# Fitting a minibinder to a bacterial DUF3718 domain-containing protein

This site posed a mixed chemical problem. The target, a bacterial DUF3718 domain-containing protein, offered a strand with backbone groups available for hydrogen bonding, next to aromatic and aliphatic side chains interspersed with charged ones. A binder had to cover the greasy surface without stranding polar groups away from water.

Target sequence: MKVILFLVISGISNGSDEAFNYQLQKEYTDTKECVQASIIMRKVLRAEDNLQARETDVFAHCEISKEGLNAEEYSQESNKIRRLEKFYTTTKW

Starting 67-residue minibinder: PTTTEITIRKRNGKTVTVRISPDKDVTVIDEDEDGDDRPMPIIIALAVLAAEGNERAAIALARRLRQ

Predicted structure:
Amino acid sequence: MKVILFLVISGISNGSDEAFNYQLQKEYTDTKECVQASIIMRKVLRAEDNLQARETDVFAHCEISKEGLNAEEYSQESNKIRRLEKFYTTTKW
Amino acid sequence: PTTTEITIRKRNGKTVTVRISPDKDVTVIDEDEDGDDRPMPIIIALAVLAAEGNERAAIALARRLRQ
Repeated sequence: MKVILFLVISGISNGSDEAFNYQLQKEYTDTKECVQASIIMRKVLRAEDNLQARETDVFAHCEISKEGLNAEEYSQESNKIRRLEKFYTTTKW
Repeated sequence: PTTTEITIRKRNGKTVTVRISPDKDVTVIDEDEDGDDRPMPIIIALAVLAAEGNERAAIALARRLRQ
């Protein structure tokens, strides 16, 4: 099973005053690991001091690859992503 | 000791590769060749590796965030 972390970080560099947009995709085999990584990235990368930038926006989400899953399996794993995101967003960890 | 690479895509479609090696801290390879020494691709790469449990990356990330 493939789960893809999509990460997009944008903002304006304090050093160069230029706008930036960086994108990365990272493959995981475990949905929990992907969601945990996405939450860590949001927490670390959304602090403006951490990025030396202003007007920053951080997008980090996991998506299930449909490859090798039937519709019910895909729906169940997609729902798992939403439940895990809510859990880790509201729970100290 | 291994060398780790993370490739990051810009909106214009060009890439930045961050290479972390055991005998050097970090090398940035930017496809634009205008060679901006921006910390952002480095911070992103270190954060990804730290989230995956790379202790060296977590230490390097903490060091860079203190500047």

All structures and outcomes here were computed, and none was checked by experiment.

In the starting model, binder Arg9 and Arg11 made backbone hydrogen bonds with target Gln23 and Asn21, while the binder's first helix lay across the target's strands and helical surface. Each step was compared with the baseline, meaning the best design up to that point.

## The helix face and the neighbouring strands

Step 1 combined V16K and A51Y. Binder Val16 had only grazed target Tyr22, while Ala51, on the first helix, rested against target Ala37 and Ile40. The pair scored far below the baseline, and the model could not place it with confidence. A tyrosine may have been too large for the space between the helices, but the new lysine could also have contributed.

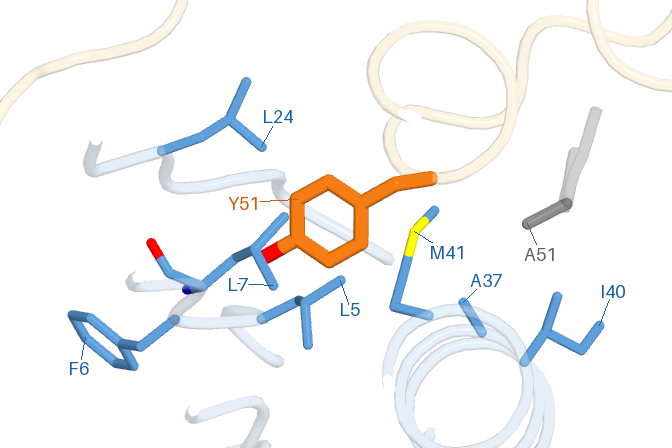
A51Y laid onto the earlier pose near target Ala37, Ile40 and Met41, with the old side chain gray, the new one orange and target residues blue. In every panel, a dashed line is a polar contact in that particular model; the discussion ignores those that don't recur across predictions.

In step 2, M40E replaced a first-helix methionine that touched target Ile9, Phe20, Tyr22 and Leu51. By the model, this variant was less likely to bind. No reliable pose emerged, plausibly because a carboxylate gives up favorable hydration when it enters such a nonpolar patch.

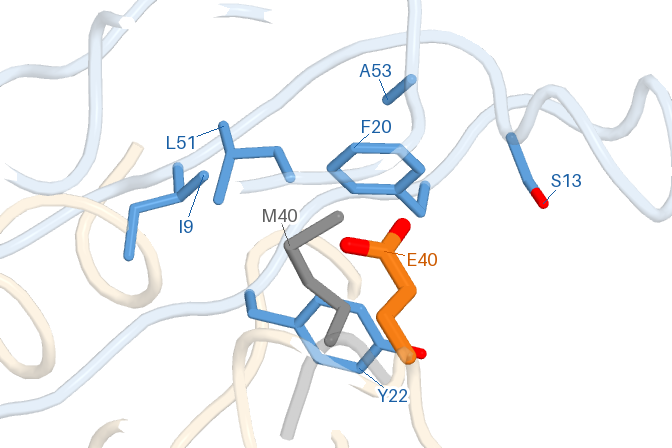
M40E overlaid on the earlier pose, among target Ile9, Phe20, Tyr22 and Leu51.

Step 3 made P41F at the next binder position, where proline leaned on target Tyr22. It came out behind in the prediction, with its placement uncertain. Proline is compact and often suits the first turn of a helix, so phenylalanine may have disturbed either the local backbone or the fit against the tyrosine.

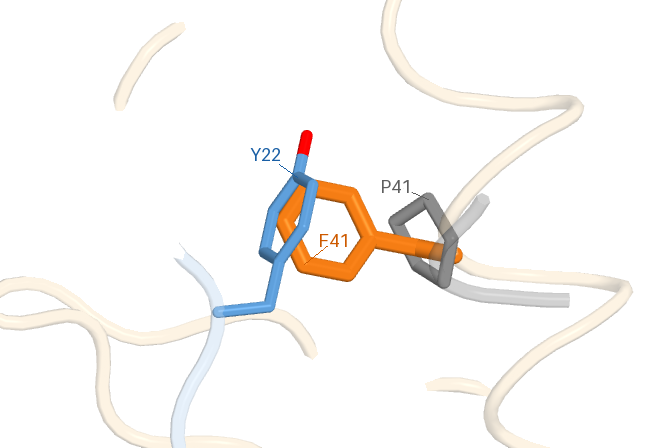
P41F laid onto the earlier pose beside target Tyr22.

Step 4, V48Y, changed a binder valine seated against target Leu24, Lys26 and Met41. The result was far less likely to bind, by the model. There were no trustworthy new contacts to inspect, but a rigid ring with a polar tip probably exceeded what this recess could hold.

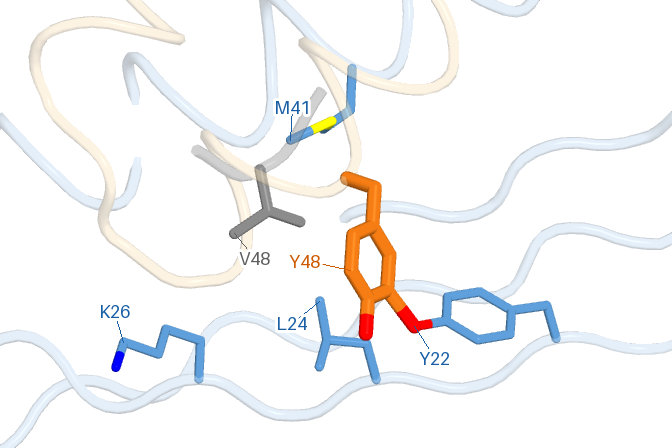
V48Y with target Tyr22, Leu24, Lys26 and Met41.

R11A and V16F came together in step 5. Binder Arg11, in a loop, lay against target Asn21 as well as bonding to its backbone, and Val16, on the second strand, skimmed target Tyr22. The variant scored below the baseline and lacked a dependable pose. Alanine can still form backbone hydrogen bonds, so lost side-chain packing or the bulk of phenylalanine seemed likelier causes.

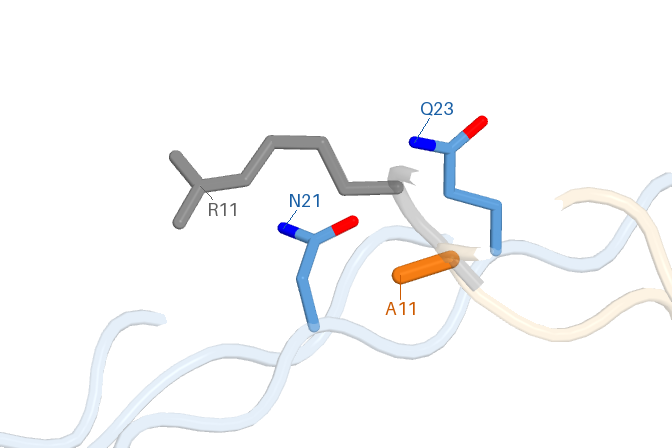
R11A beside target Asn21 and Gln23.

Step 6 tried M40T on the binder methionine lying among target Ile9, Phe20, Tyr22 and Leu51. The prediction put it behind the baseline, without settling on a complex. Threonine brings a hydroxyl and a β-branch, which may have suited neither the nonpolar patch nor the helix.

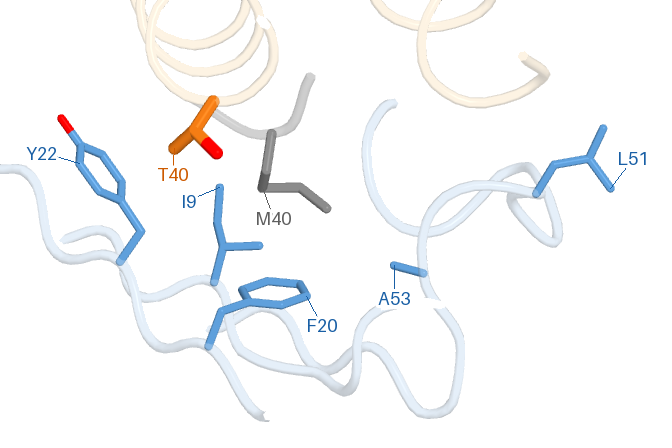
M40T among target Ile9, Phe20, Tyr22 and Leu51.

## The binder's tail and the ends of the first helix

Step 7 introduced Q67R at the binder's C-terminus, which had no steady contact with the target. It scored far below the baseline, still the starting design, and could not be placed reliably. The contacts did not explain this result.

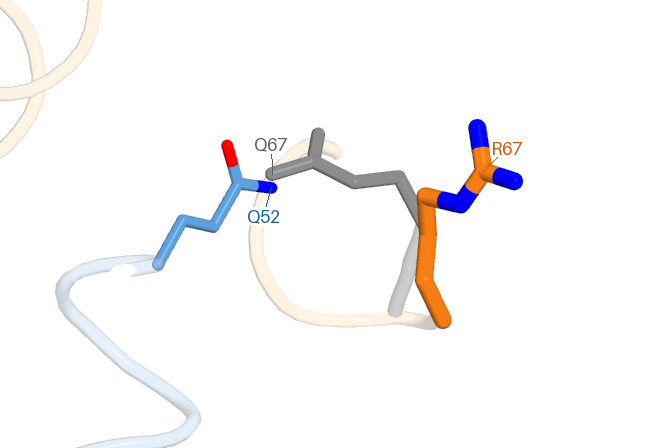
Q67R overlaid on the earlier pose, with target Gln52.

Step 8 paired R38N with E52D, at opposite ends of the binder's first helix. Arg38 had formed a salt bridge with target Glu18, and Glu52 another with target Lys26. This design came out ahead in the prediction and became the baseline.

Binder Asn38 now hydrogen-bonded to target Tyr22. Asp52 kept the bridge to target Lys26 and added both a hydrogen bond and packing with target Tyr28. Between them, binder Ala47 traded target Met41 for Val44 and Leu45, while binder Ala51 picked up that methionine. The shorter side chains may have let the helix seat more closely, though neither substitution could be credited alone.

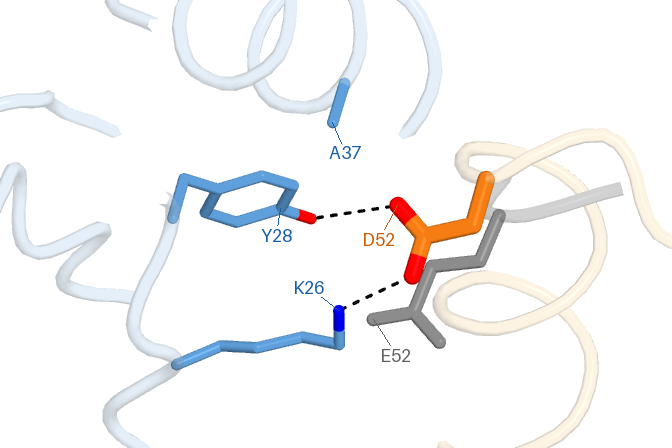
E52D with target Lys26, Tyr28 and Ala37.

## The middle of the helix

Step 9 brought R11T and I44Q. Binder Arg11 had contacted target Asn21, and Ile44 sat on target Ile9 and Tyr22. By the model, the pair was much less likely to bind, and it gave no convincing pose. Putting an amide in the nonpolar centre was a plausible cost, although the loop substitution could not be cleared.

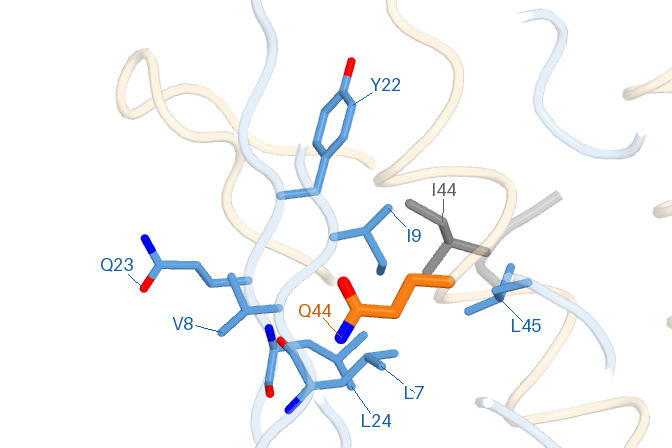
I44Q laid onto the earlier pose near target Ile9, Tyr22, Leu24 and Leu45.

In step 10, V48L lengthened the binder side chain facing target Leu24, Lys26 and Met41. It scored above the baseline and was carried forward with Asn38 and Asp52.

Leucine touched the same target residues, and the contact changes lay elsewhere. Binder Asp36 gained a hydrogen bond to target Ser16 but also approached the like charge of target Glu18, and binder Pro39 met target Gln52. Binder Ala51 and Leu65 lost target Met41 and Asn50, respectively. Leucine perhaps filled the recess comfortably in this setting, where tyrosine had been too bulky.

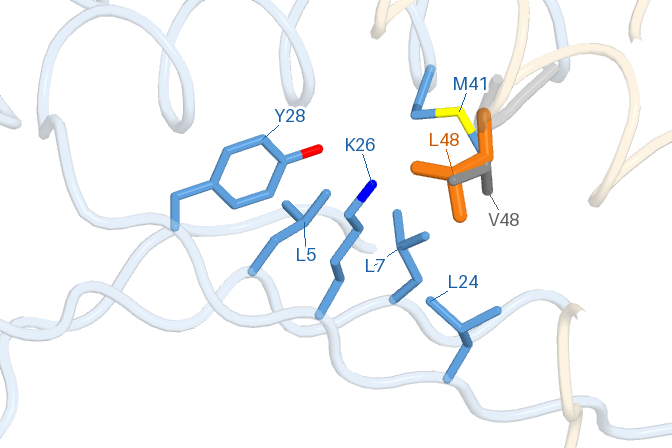
V48L surrounded by target Leu7, Leu24, Lys26 and Met41.

## Around target Tyr22

Step 11 combined I8L and D36N. Binder Ile8, on the first strand, touched target Tyr22, while the loop residue Asp36 bonded to target Ser16 close to target Glu18. The variant came out far behind in the prediction, with no secure placement. Removing a like charge should in principle have eased repulsion, so the loss may have reflected leucine's weaker preference for strands or some other role of the aspartate.

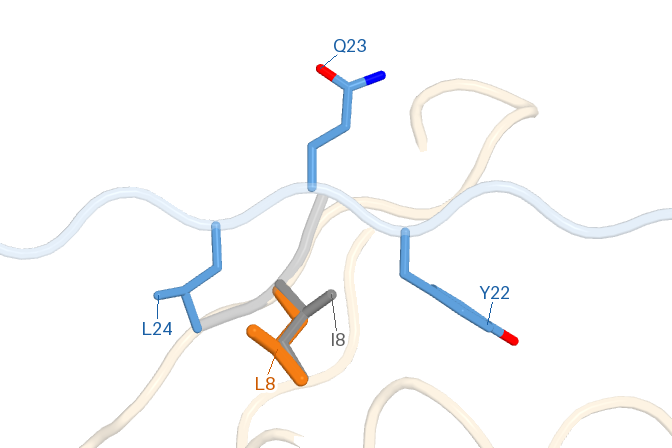
I8L overlaid on the earlier pose beside target Tyr22, Gln23 and Leu24.

Step 12, N38Y, replaced the binder asparagine that hydrogen-bonded to target Tyr22. It scored far below the baseline, and its pose was unresolved. The long but flexible arginine had fitted here at the start, so the rigid bulk of the ring was a likelier problem than length alone.

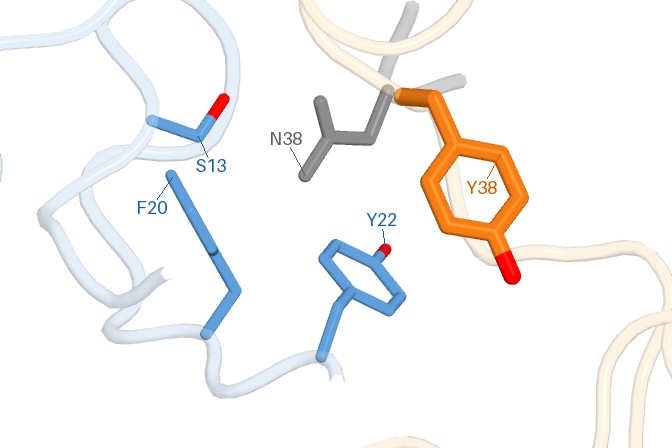
N38Y laid onto the earlier pose near target Ser13, Phe20 and Tyr22.

Step 13 joined R11E, at the binder loop touching target Asn21, with I44F, at the helix position resting on target Ile9 and Tyr22. This design was less likely to bind than the baseline, by the model.

Binder Glu11 preserved both the backbone bond and the packing with target Asn21. Phe44 kept the isoleucine's partners and also reached target Leu7, Leu24, Met41 and Leu45. Wider contact therefore did not guarantee a better prediction. The ring may have crowded the centre, or the charge reversal in the loop may have outweighed a packing gain.

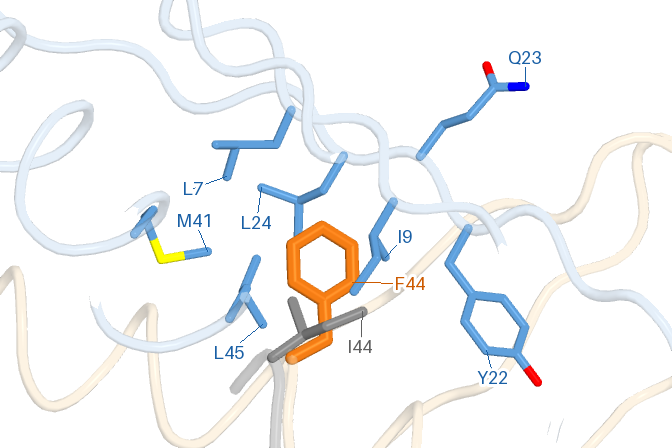
I44F among target Leu7, Ile9, Tyr22, Leu24, Met41 and Leu45.

Step 14 made V28I, N38L and A60R. Binder Asn38 had bonded to target Tyr22, whereas Val28 on the third strand and Ala60 on the second helix had no lasting target contact. The combination came out behind in the prediction.

Leu38 lay against the target tyrosine with no hydrogen bond, and the other two stayed off the interface. The pose shifted, bringing binder Thr4 and Ile6 onto target Lys26 and pairing the backbone of binder Thr7 with target Gln25, while binder Asp36 lost target Ser16. The new strand contacts apparently did not repay what was lost, but no single substitution could be blamed.

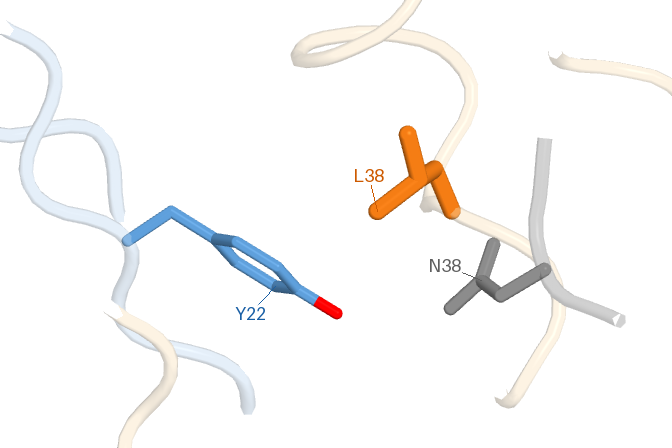
N38L beside target Tyr22, with the old binder laid onto the new pose.

## The helix's first turn and the polar rim

In step 15, M40R accompanied D52E. In this baseline, binder Met40 touched target Phe20 and Tyr22, and Asp52 engaged target Lys26 and Tyr28. The pair scored far below the baseline and yielded no credible complex. A charge on the aromatic patch was a likely liability, as with glutamate earlier, and the longer acid at binder position 52 may have added to it.

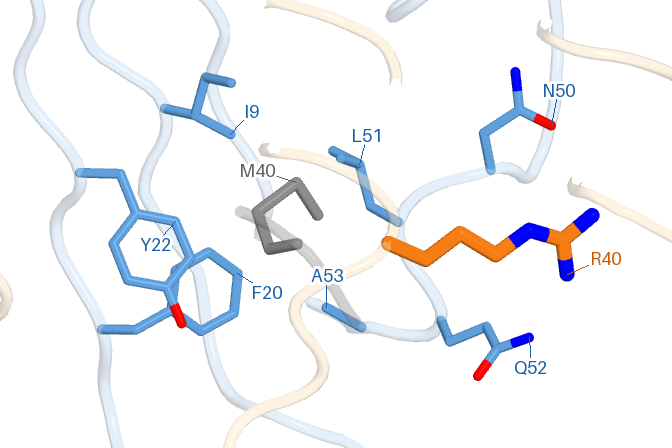
M40R near target Ile9, Phe20, Tyr22 and Leu51.

Step 16 combined P39R, M40A and L48V. Binder Pro39 had rested on target Gln52, Met40 on target Phe20 and Tyr22, and Leu48 on target Leu24, Lys26 and Met41. By the model, this design was more likely to bind, and all three substitutions entered the baseline.

Arg39 kept the contact with target Gln52 and hydrogen-bonded to the backbone of target Asn50. Ala40 still reached both aromatic rings, and the restored Val48 touched target Lys26 and Met41. Binder Asp37 gained a hydrogen bond to target Ser13 and binder Ile44 reached target Leu45, while the bonds from binder Asp36 to target Ser16 and from binder Asn38 to target Tyr22 disappeared. A small nonpolar residue beside a new polar anchor may have reseated the helix. The result did not show valine to be better than leucine, since their only isolated comparison had favored leucine.

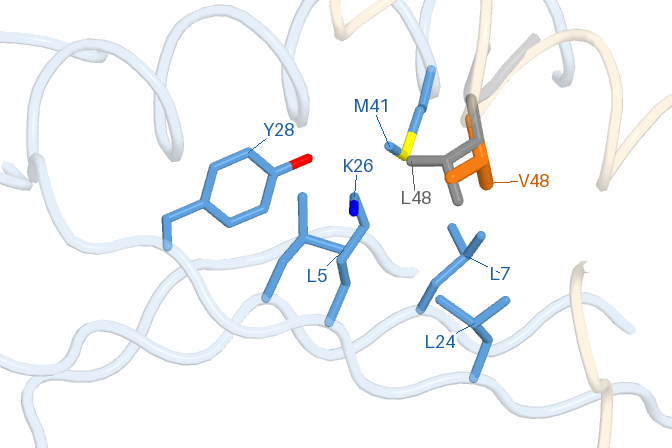
L48V with target Leu7, Leu24, Lys26 and Met41.

Step 17 paired T7D with P41L. Binder Thr7, on the first strand, had brushed target Leu24, and Pro41 sat against target Tyr22. The prediction left this variant far behind, with no well-defined pose. That agreed with the earlier hint that proline suited this turn, although aspartate is also a poor strand former and could have shared the blame.

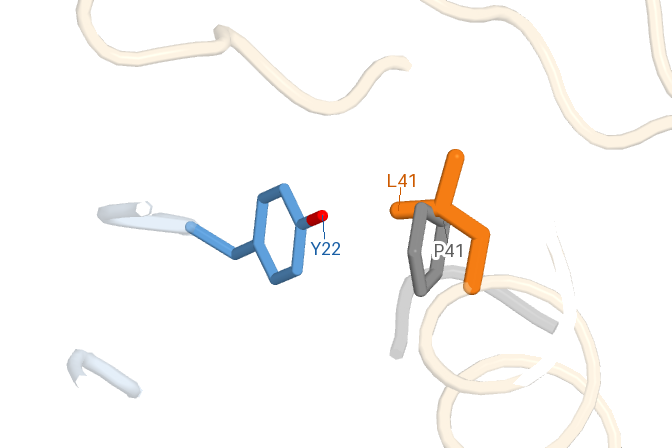
P41L next to target Tyr22.

Step 18 tried D36V with D52E. Binder Asp36 lay near the negative charge of target Glu18, while Asp52 bridged to target Lys26 and hydrogen-bonded to target Tyr28. The variant scored far below the baseline.

Val36 made no steady target contact. Glu52 retained the salt bridge and the packing against target Tyr28 but lost the hydrogen bond. Binder Ala47 moved from target Val44 to Met41, which binder Ala51 no longer touched. The extra methylene may have spoiled the polar geometry and nudged the helix, though valine could also have altered the loop.

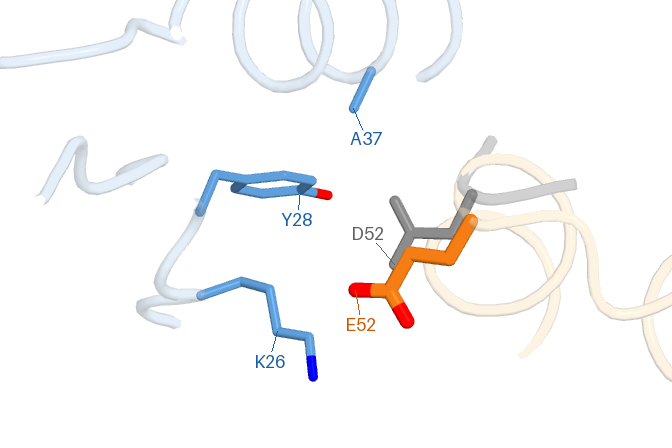
D52E beside target Lys26, Tyr28 and Ala37.

## The whole interface

The best design came from step 16 and carried R38N, P39R, M40A and E52D, with position 48 back at valine. It scored far above the start, and its interface was predicted with confidence.

Final sequence: PTTTEITIRKRNGKTVTVRISPDKDVTVIDEDEDGDDNRAPIIIALAVLAADGNERAAIALARRLRQ

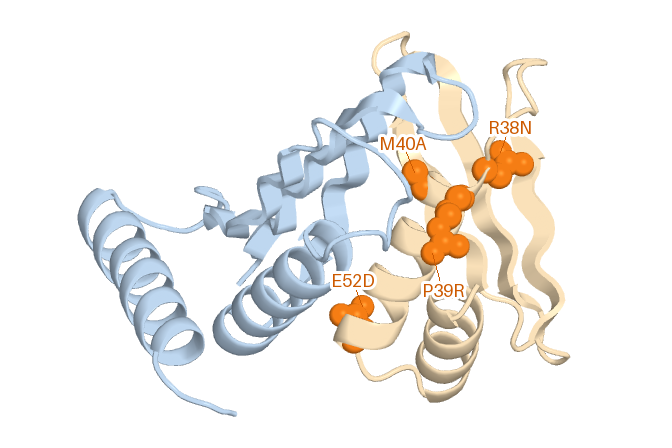
The final complex, with the target pale blue, the binder pale orange and side chains that differ from the start as orange spheres.

The predictions favored a binder that paired its backbone at positions 9 and 11 with target Gln23 and Asn21, and surrounded target Tyr22 with Ile8, Lys10, Ala40, Pro41 and Ile44. Along the binder helix, they favored a nonpolar residue at 40, where alanine sufficed, proline at 41, and medium aliphatic side chains at 44 and 48. Binder Ile43 covered target Leu51, and alanines at 47 and 51 lay against the target helix.

At the rim, the preferred design had binder Asp52 meeting target Lys26 and Tyr28, asparagine at 38, and Arg39 reaching the backbone of target Asn50, though each arrived alongside other substitutions. The predictions argued against charged or polar side chains at binder position 40 and aromatic rings at 38, 41 and 48. More tentatively, since these were only tried in combination, they also argued against glutamine or phenylalanine at 44, tyrosine at 51 and glutamate at 52.